The target is a cupin domain-containing protein from Streptomyces, possibly one domain of a longer chain. The binder is a minibinder of 88 residues that folds as three helices. The site poses a mixed chemical problem. Greasy helix surface lies close to charged side chains, while a neighboring strand region offers tryptophans, a tyrosine and several histidines. A binder has to cover the nonpolar parts without burying polar groups that are left with no partner.

Both the structures and the outcomes on this page are computed, by predicting each complex and judging its interface; nothing here is measured. "The reference" means the best design so far, and every round starts from it.

Target sequence: MTVRCQSNDRAVQSNVPAGKDGDQVAETAAALRTVAHNVRAARVRAGLTLEELSRRAQVSKGALVGLEKAQGNPNLATLVRLADTLGISVSALMQGPPEGRVRVVSAEAVAPLWTGERGSEARLMLTTSGPAPVEVWRWRLEPGEEYASHPHQGGVVETVSVTSGRMTLIVDGTEHILEAGRTATFDGDTPHTYRGSGSEPCHLIMTVHLPPGPAPAS

Starting design, the first reference: MKEEYEKVRKLMEKEKKEIEKMRKEGMSVEEIAEKLDESLPKIFEEFEKIFDSNGFKDPKNYNRMIKEFYQFLKFLLKQLDKVKKEER

Structure prediction before any mutation:
């Protein structure tokens, strides 16, 4: 058996964090796919082959192949040369498509961002657009599982609404029992812990209300 | 964790100030991008240390740190676009 484990992709030096494990890879992979899509779309629109773009932008063909496959992490100088050659802005390479008026996300399509040692899961279903985004999360907490969250910066408000089962919400050391049908809200700049405290898994919806960002988008 | 994240946040703010200074000094878009490529790996390295220092994963804070970092990158890219436009 000889062959060919392949090949070391010649990744361009990374300026975007590579995902480390399965639950964090989704955010990084999405950014890389966005760049990959935008480069390829602009190249095809300009009528250029990979070889022609490589030559004109002075970027190795291997780096371009990797980039268009969303593999590797290109450096900024490479992105600047590609954007210049393709006649697009550098920031356009990271710009996702406009979202529709209604977005629908199925839980089956979302990989967990966190998996607990007992099998608990947390999924970020979506984040609203705009200067003060709202994150919508679905959690399943297995009995006895604890998740301790560090305090967030000021201005963050969280809600937790239990749809089935039972959990104990611990905020600043004080315990609050939440059974199905109960909803709590608290300031996210306080230490807080979620604990599955029934005999069955606890299912809950969490919203996180983020304060407006410091700088307007250009 | 909180102190380590503030270190990364301070590095990001320093970089924002540096790119604005380089832009005011009239550096070309490619020169600025090359300087950023020299400094950004350290910021990435410090960011990755935060993830491992905790003993457990905090997806809400990690997700926000990731998003804050992407906003920082978008800021840098917009500055490069401004320089590119000014070179015309």
């Amino acid at each position: 058996m000889t062959v060919r484990c392949q090949s070391n992709d010649r990744a361009v030096q990374s300026n975007v964090p590579a995902g480390k494990d399965g639950d964090q890879v989704a955010e990084t992979a999405a950014a890389l796919r966005t760049v990959a899509h935008n480069v390829r779309a602009a190249r095809v629109r300009a009528g250029l082959t990979l070889e022609e773009l490589s030559r004109r932008a002075q970027v190795s063909k291997g780096a371009l192949v990797g980039l268009e496959k969303a593999q590797g992490n290109p450096n900024l100088a490479t992105l600047v040369r590609l954007a210049d050659t393709l006649g697009i802005s550098v920031s356009a390479l990271m710009q996702g498509p406009p979202e529709g008026r209604v977005r629908v996300v199925s839980a089956e399509a979302v990989a967990p961002l966190w998996t607990g040692e007992r099998g608990s899961e947390a999924r970020l279903m979506l984040t609203t657009s705009g200067p003060a985004p709202v994150e919508v999360w679905r959690w399943r907490l297995e009995p006895g599982e604890e998740y301790a969250s560090h305090p967030h910066q000021g201005g963050v408000v969280e809600t937790v609404s239990v749809t089935s089962g039972r959990m104990t919400l611990i905020v600043d050391g004080t315990e609050h029992i939440l059974e199905a049908g109960r909803t709590a809200t608290f300031d996210g700049d306080t230490p807080h812990t979620y604990r599955g405290s029934g005999s069955e898994p606890c299912h809950l919806i969490m919203t996180v209300h983020l304060p407006p960002g410091p700088a307007p988008a250009s | 964790m909180k102190e380590e994240y503030e270190k990364v946040r301070k590095l990001m703010e320093k970089e924002k100030k540096e790119i604005e200074k380089m832009r005011k000094e009239g550096m070309s878009v490619e020169e600025i991008a090359e300087k950023l490529d020299e400094s950004l790996p350290k910021i990435f390295e410090e960011f990755e240390k935060i993830f491992d220092s905790n003993g457990f994963k905090d997806p809400k804070n990690y997700n926000r740190m990731i998003k804050e970092f992407y906003q920082f990158l978008k800021f840098l890219l917009k500055q490069l676009d401004k320089v590119k436009k000014e070179e015309r």

On the target, the nonpolar helix surface includes Leu76, Ala77, Val80, Val90 and Met94, with Arg81 and Asp84 close by in sequence. The strands contribute Leu113, Trp114, Trp137 and Tyr147, and the loops add Pro17, His150 and His152. The starting design has no reliably predicted pose on this surface, so its contacts cannot be read.

## Round 1: Asn63→Met

Residue 63 sits in the binder's third helix. The substitution trades a polar amide for a longer, nonpolar side chain. What Asn63 touches is unknown, because the reference lacks a dependable pose.

The way I see it, Asn63→Met is a predicted non-event for binding. The reference stays as it is. The Met63 version has no trustworthy pose either, so contacts cannot say why.

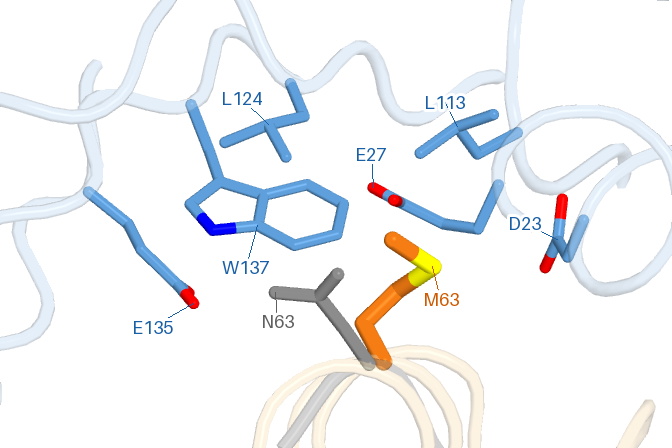
Asn63→Met, with the old side chain in gray, the new one in orange and the target's residues, including Glu27, Leu113, Glu135 and Trp137, in blue. Only one of the repeated predictions is pictured each time, with dashes for its possible hydrogen bonds; a bond that most other predictions lack is treated as absent in the text.

## Round 2: Asn63→Gln

The same position now keeps its amide but gains length. Again, there is no reliable view of what Asn63 touches.

Were the binder to take on Asn63→Gln, the expected result would be no real change in binding. The reference keeps Asn63. Gln63 also comes without a dependable pose, so the result says little about the site's chemistry.

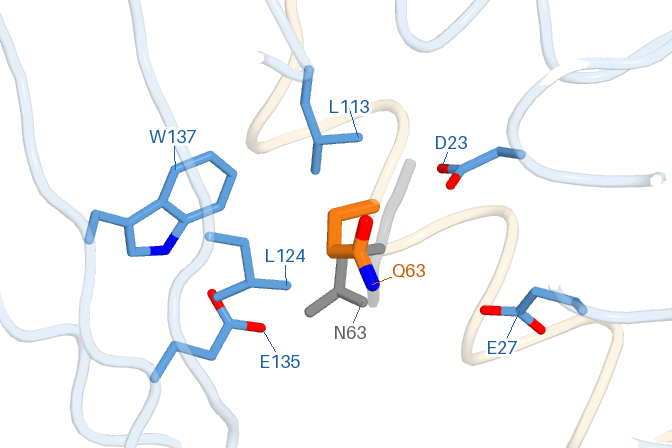
Asn63→Gln, with the target's Glu27, Leu113, Leu124, Glu135 and Trp137 drawn.

## Round 3: Lys78→Gly

Lys78 lies further along the third helix. Glycine removes the whole charged side chain and also makes a helix more flexible. The contacts of Lys78 cannot be assigned with any confidence.

Per the model, Lys78→Gly probably does not alter affinity for the target, and Lys78 stays. The pose remains uncertain with Gly78, which leaves no contacts to explain the result.

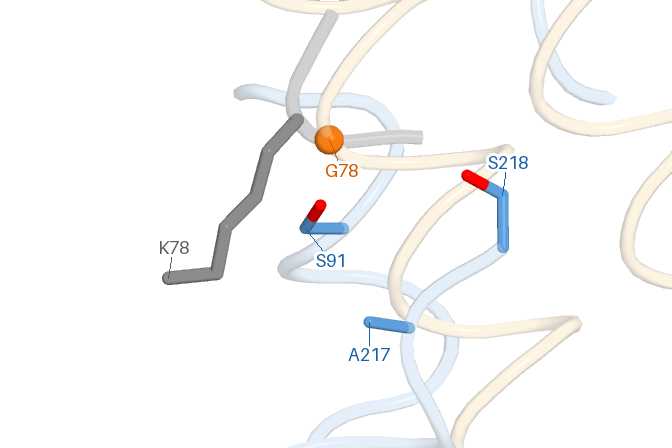
Lys78→Gly, with the target's Ser91, Ala217 and Ser218 drawn.

## Round 4: Phe44→Tyr

Residue 44 is in the second helix. Tyrosine keeps the aromatic ring of phenylalanine and adds a hydroxyl. The contacts of Phe44 are unknown, for the same reason as before.

It seems that Phe44→Tyr, when placed in the reference, is predicted to be favorable to binding. It is carried forward. The new side chain makes no lasting contact with the target, so the contacts do not explain the gain. The added polarity may simply suit a ring that is not buried against the target.

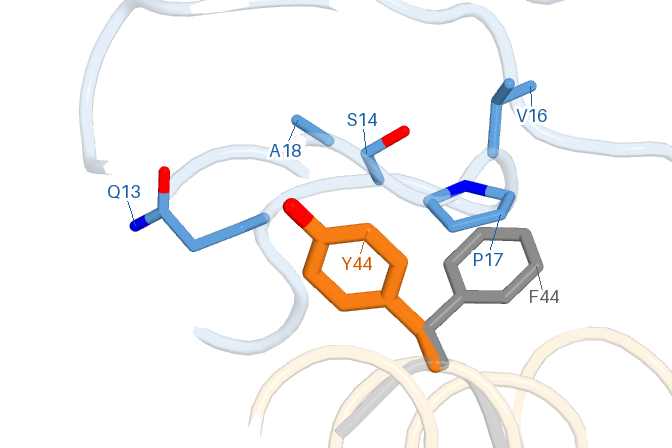
Phe44→Tyr, with the old binder laid onto the new pose and the target's Gln13, Ser14, Val16 and Pro17 drawn.

## Round 5: Glu48→Asp

Glu48, in the second helix, only grazes the target's Pro17. Aspartate keeps the negative charge on a shorter side chain.

Assessed Glu48→Asp; the binder is predicted to perform like the reference, which keeps Glu48. Asp48 has no lasting contact with the target. The likely reason is that there was little contact to lose.

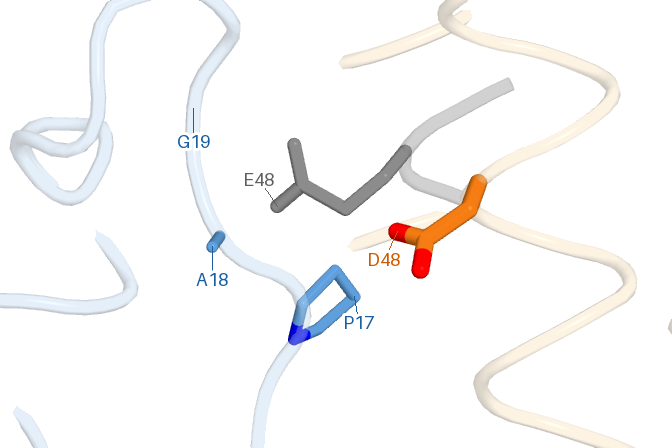
Glu48→Asp, with the target's Pro17, Ala18 and Gly19 drawn.

## Round 6: Glu48→Lys

The same glutamate, with its light touch on Pro17, is now replaced by a side chain of opposite charge.

The way I see it, Glu48→Lys is a non-event for binding, as far as the prediction goes. Glu48 stays. Lys48 holds no steady contact, but the pose shifts: the binder's Tyr62 gains a hydrogen bond to the target's Gln24, while Tyr70 loses its packing on Ala31 and Leu77 its packing on Val90. These changes may roughly offset one another.

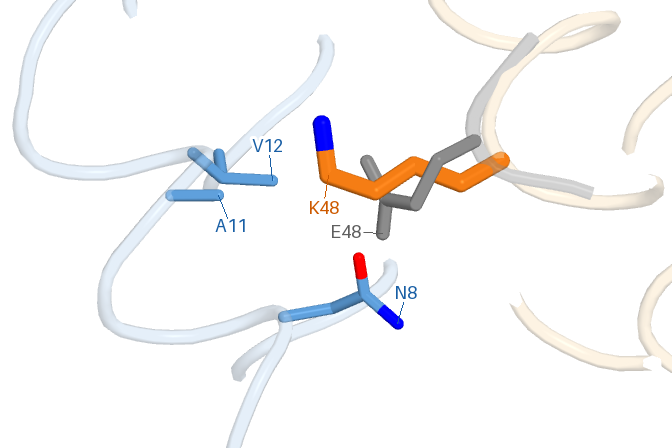
Glu48→Lys, with the old binder laid onto the new pose and the target's Asn8, Ala11 and Val12 drawn.

## Round 7: Asp37→His

Asp37, in the second helix, rests against the target's Asn75 and Leu76. Its side chain also hydrogen-bonds to the backbone of Leu76 and Ala77. Histidine is bulkier and lacks the full negative charge.

Were the binder to take on Asp37→His, the predicted result would be a large loss of binding. Asp37 stays. The model no longer settles on a reliable pose, so no contacts can be read for His37. A plausible reason is that histidine cannot replace the small, charged group that holds this stretch of target backbone.

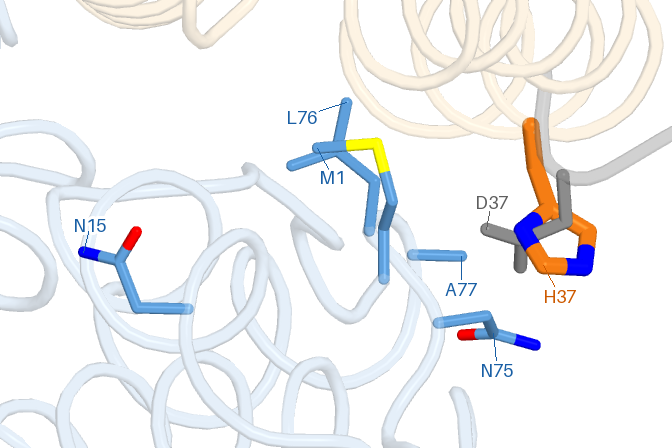
Asp37→His, with the target's Asn75, Leu76 and Ala77 among the residues drawn.

## Round 8: Lys67→His

Lys67, in the third helix, lies against the target's Glu27 and forms a salt bridge with Glu135. Histidine is shorter and mostly neutral at physiological pH.

Per the model, Lys67→His probably does not alter affinity for the target, so the reference keeps Lys67. His67 makes only slight contact with Glu27 and Pro133, and the salt bridge is gone. That bridge may add little overall, as salt bridges at a surface often compete with water.

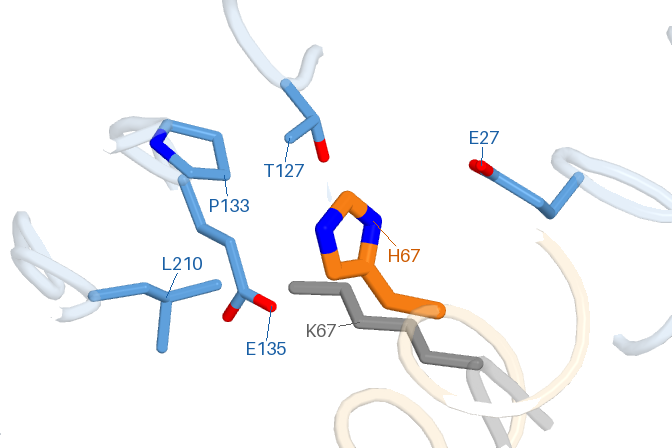
Lys67→His, with the target's Glu27, Pro133 and Glu135 among the residues drawn.

## Round 9: Glu30→Lys

Glu30, in the second helix, forms a salt bridge with the target's Arg81. Lysine reverses the charge and places like near like.

It seems that Glu30→Lys, when placed in the reference, is predicted to be inconsequential for binding. Glu30 remains. Lys30 has no steady partner on the target. Charge alone would suggest a penalty, so the contacts do not account for this result.

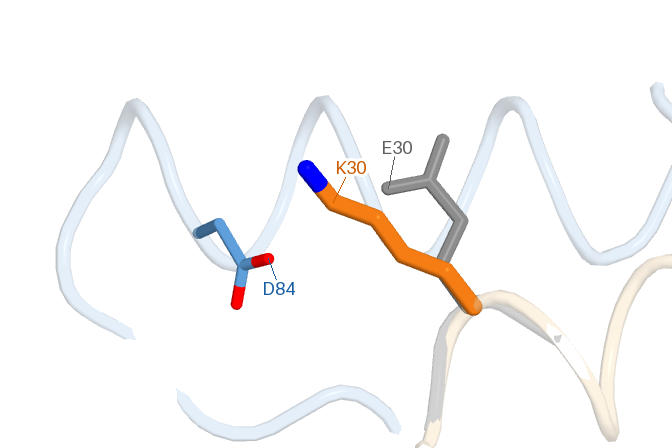
Glu30→Lys, with the old binder laid onto the new pose and the target's Asp84 drawn.

## Round 10: Asp58→Asn

Asp58 sits in the loop before the third helix and makes light contact with the target's Tyr147 and His150. Asparagine is nearly the same size but uncharged.

Assessed Asp58→Asn; the binder is predicted to perform like the reference, and Asp58 stays. Asn58 forms a hydrogen bond to Tyr147. The similar size and polarity of the two side chains may be why the exchange is tolerated.

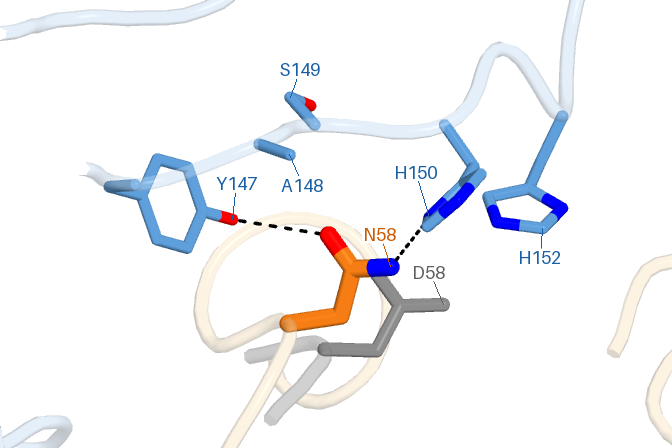
Asp58→Asn, with the target's Tyr147, Ser149, His150 and His152 among the residues drawn.

## Round 11: Phe69→Trp

Phe69, in the third helix, has no lasting contact with the target. Tryptophan offers a larger aromatic surface.

The way I see it, Phe69→Trp is a non-event for predicted binding. The reference keeps Phe69. Trp69 finds no steady contact either. Elsewhere, the binder's Asp58 gains hydrogen bonds to Ser149 and to the backbone of His150, and Arg64 gains one to His152, while the backbone of Phe56 loses its bond to Trp114. Extra ring surface probably counts for little where it meets no target.

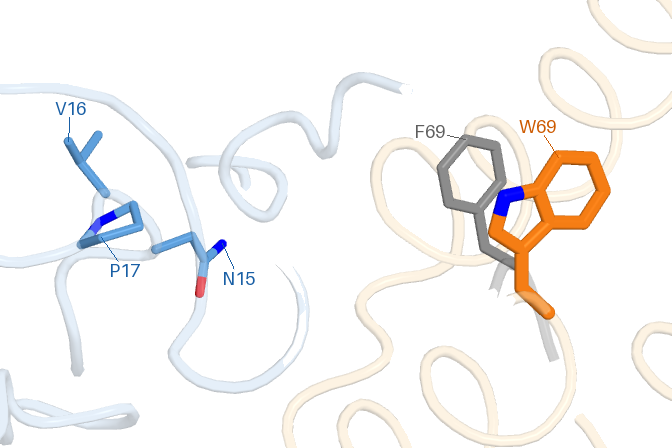
Phe69→Trp, with the target's Asn15, Val16 and Pro17 drawn.

## Round 12: Leu40→Gln

Leu40, in the second helix, packs against the target's Leu76. Glutamine has a similar reach but is polar.

Were the binder to take on Leu40→Gln, the expected result would be no real change in binding. Leu40 stays. Gln40 loses the contact with Leu76. The binder's Arg64 gains a hydrogen bond to His152, and the backbone bond from Phe56 to Trp114 disappears. The lost packing may be too small a part of the interface to matter alone.

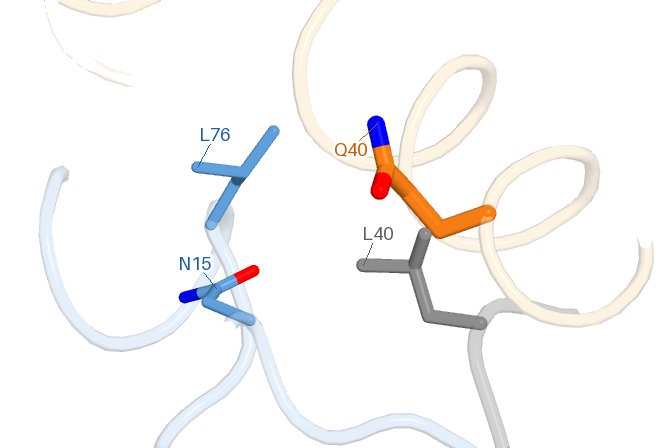
Leu40→Gln, with the target's Asn15 and Leu76 drawn.

## Round 13: Asn63→Ala

Position 63 returns, now with a readable pose. Asn63 hydrogen-bonds to the target's Glu135 and packs against Trp137. Alanine removes the amide and leaves a small nonpolar side chain.

Per the model, Asn63→Ala probably boosts affinity for the target. It joins the reference. Ala63 gives up the bond to Glu135 but still packs on Trp137. A small nonpolar group may suit the tryptophan better than an amide does. Rounds 1 and 2 do not test this idea, since they lack reliable poses.

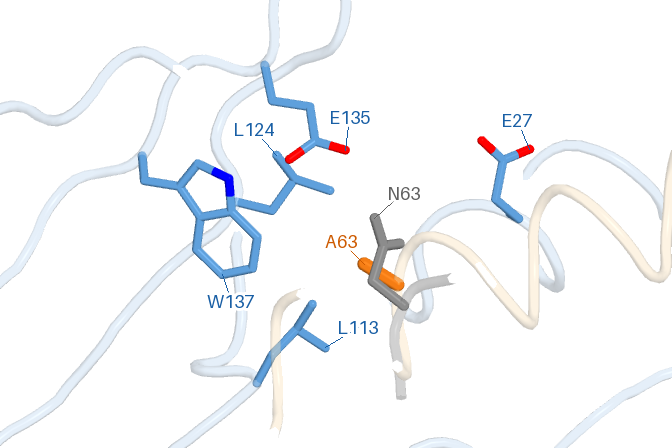
Asn63→Ala, with the target's Glu27, Leu113, Glu135 and Trp137 among the residues drawn.

## Round 14: Leu80→Lys

Leu80, near the end of the third helix, makes slight contact with the target's Val80. Lysine puts a positive charge in place of a nonpolar side chain.

It seems that Leu80→Lys, when placed in the reference, is predicted to be strongly unfavorable to binding. Leu80 stays. The pose is no longer reliable, so the contacts of Lys80 are unknown. The light touch on Val80 hardly explains so large a drop, though a charge may be poorly tolerated in this nonpolar spot.

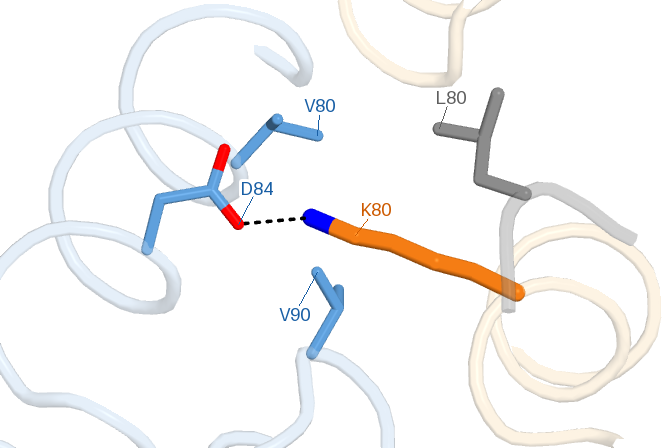
Leu80→Lys, with the target's Val80, Asp84 and Val90 drawn.

## Round 15: Tyr5→His

Tyr5, in the first helix, has no steady contact with the target. Histidine is smaller and more polar, yet still has a flat ring.

Assessed Tyr5→His; the binder is predicted to outperform the reference, and His5 is carried forward. His5 packs on the target's Gly213 and Pro214. The pose also shifts: Glu30 now packs on Arg81, Asp58 hydrogen-bonds to Tyr147 and Tyr70 packs on Val16. The gain may therefore come from the new placement as much as from the histidine.

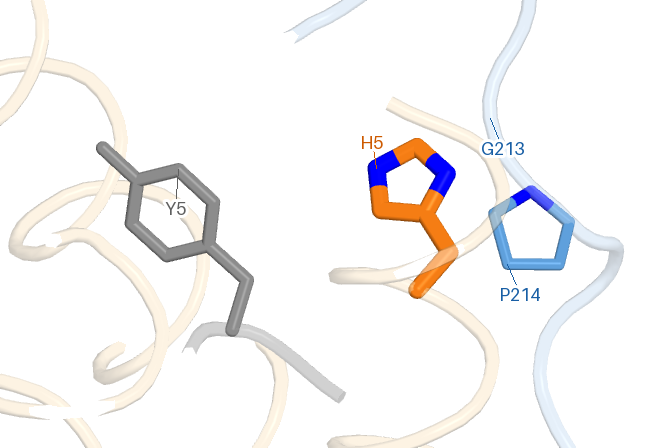
Tyr5→His, with the old binder laid onto the new pose and the target's Gly213 and Pro214 drawn.

## Round 16: Asp52→Glu/Phe56→Gly/Pro59→Val

Three substitutions arrive together around the turn between the second and third helices. Asp52 grazes the target's His152, and Phe56 has no steady contact. Pro59 packs among Leu113, Trp114, Trp137 and Tyr147.

The way I see it, Asp52→Glu/Phe56→Gly/Pro59→Val is a predicted gain for binding, and all three are carried forward. Glu52 and Gly56 make no lasting contact. Val59 keeps the packing of Pro59, adds Trp139, and forms a hydrogen bond from its own backbone to Tyr147. Elsewhere, Lys60 gains a hydrogen bond to Tyr194 and Phe69 packs on Asn15, while Asp58 loses its bond to Tyr147. A nonpolar valine plausibly suits this aromatic pocket, but nothing separates its share from the other two.

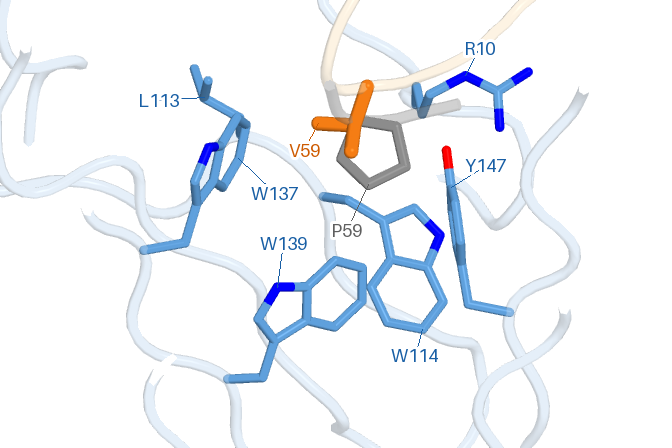
Pro59→Val, with the target's Leu113, Trp114, Trp137, Trp139 and Tyr147 among the residues drawn.

## Round 17: Tyr44→Phe

This substitution removes the hydroxyl at position 44. Tyr44 makes only light contact with the target's Gln13 and Pro17.

Were the binder to take on Tyr44→Phe, the predicted result would be a large loss of binding. Tyr44 stays. Phe44 actually packs more closely, on Asn15, Val16 and Pro17, and Phe47 and Phe69 gain packing nearby. Lys60 also gains a hydrogen bond to His152. But the pose shifts: Asp58 loses its bonds to Ser149 and the backbone of His150, and Tyr62 leaves Leu113. Those distant losses may outweigh the local gain.

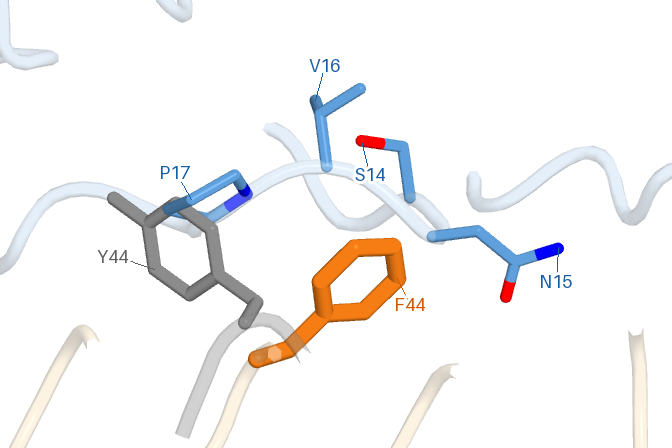
Tyr44→Phe, with the old binder laid onto the new pose and the target's Ser14, Asn15, Val16 and Pro17 drawn.

## The final design

The best design is the reference after Round 16. It carries Tyr5→His, Phe44→Tyr, Asp52→Glu, Phe56→Gly, Pro59→Val and Asn63→Ala. It is predicted to be far better than the starting design, and its modelled interface is confident.

Final design: MKEEHEKVRKLMEKEKKEIEKMRKEGMSVEEIAEKLDESLPKIYEEFEKIFESNGGKDVKNYARMIKEFYQFLKFLLKQLDKVKKEER

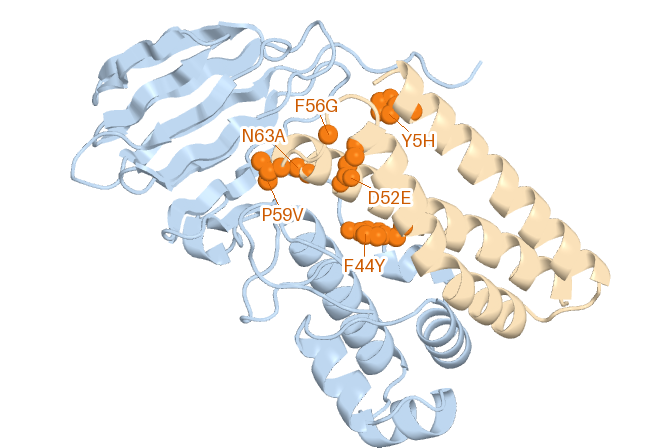
The whole final complex, with the target in pale blue, the binder in pale orange and the side chains that differ from the start as orange spheres.

## What this target wants from a binder

The predictions favor a binder whose second and third helices carry most of the interface. At the target's strands, they favor compact nonpolar side chains: Ala63 against Trp137, and Val59 among Leu113, the tryptophans and Tyr147. The case for Val59 is weaker, because it arrives with two other substitutions. Beside them, Lys60 forms a salt bridge with Glu158 and hydrogen bonds to Ser149, His192 and Tyr194. That suggests a long, positive side chain fits there, though no round tests it.

On the target's helix surface, Asp37 is the clearest polar requirement. It reaches the backbone of Leu76 and Ala77, and histidine there is predicted to be very costly. Asp81 does similar work at Val90 and Ser91, and Leu77 packs on Leu79, Val90 and Met94, but neither is varied. Position 80 favors leucine over lysine by a wide margin, for reasons its contacts leave unclear.

Position 44 favors tyrosine over phenylalanine in both directions, even though phenylalanine packs more closely. More local contact is therefore not a safe guide if the rest of the binder moves. At position 5, histidine is preferred to tyrosine and rests on Pro214.

Other positions look forgiving in the backgrounds where they are tried: 48 accepts aspartate or lysine, 30 lysine, 67 histidine, 58 asparagine, 69 tryptophan and 40 glutamine, each with little predicted effect. The early results at 63 and 78 say less, because no reliable pose supports them. The main things to avoid are losing the acid at 37, placing a positive charge at 80, and removing the hydroxyl at 44.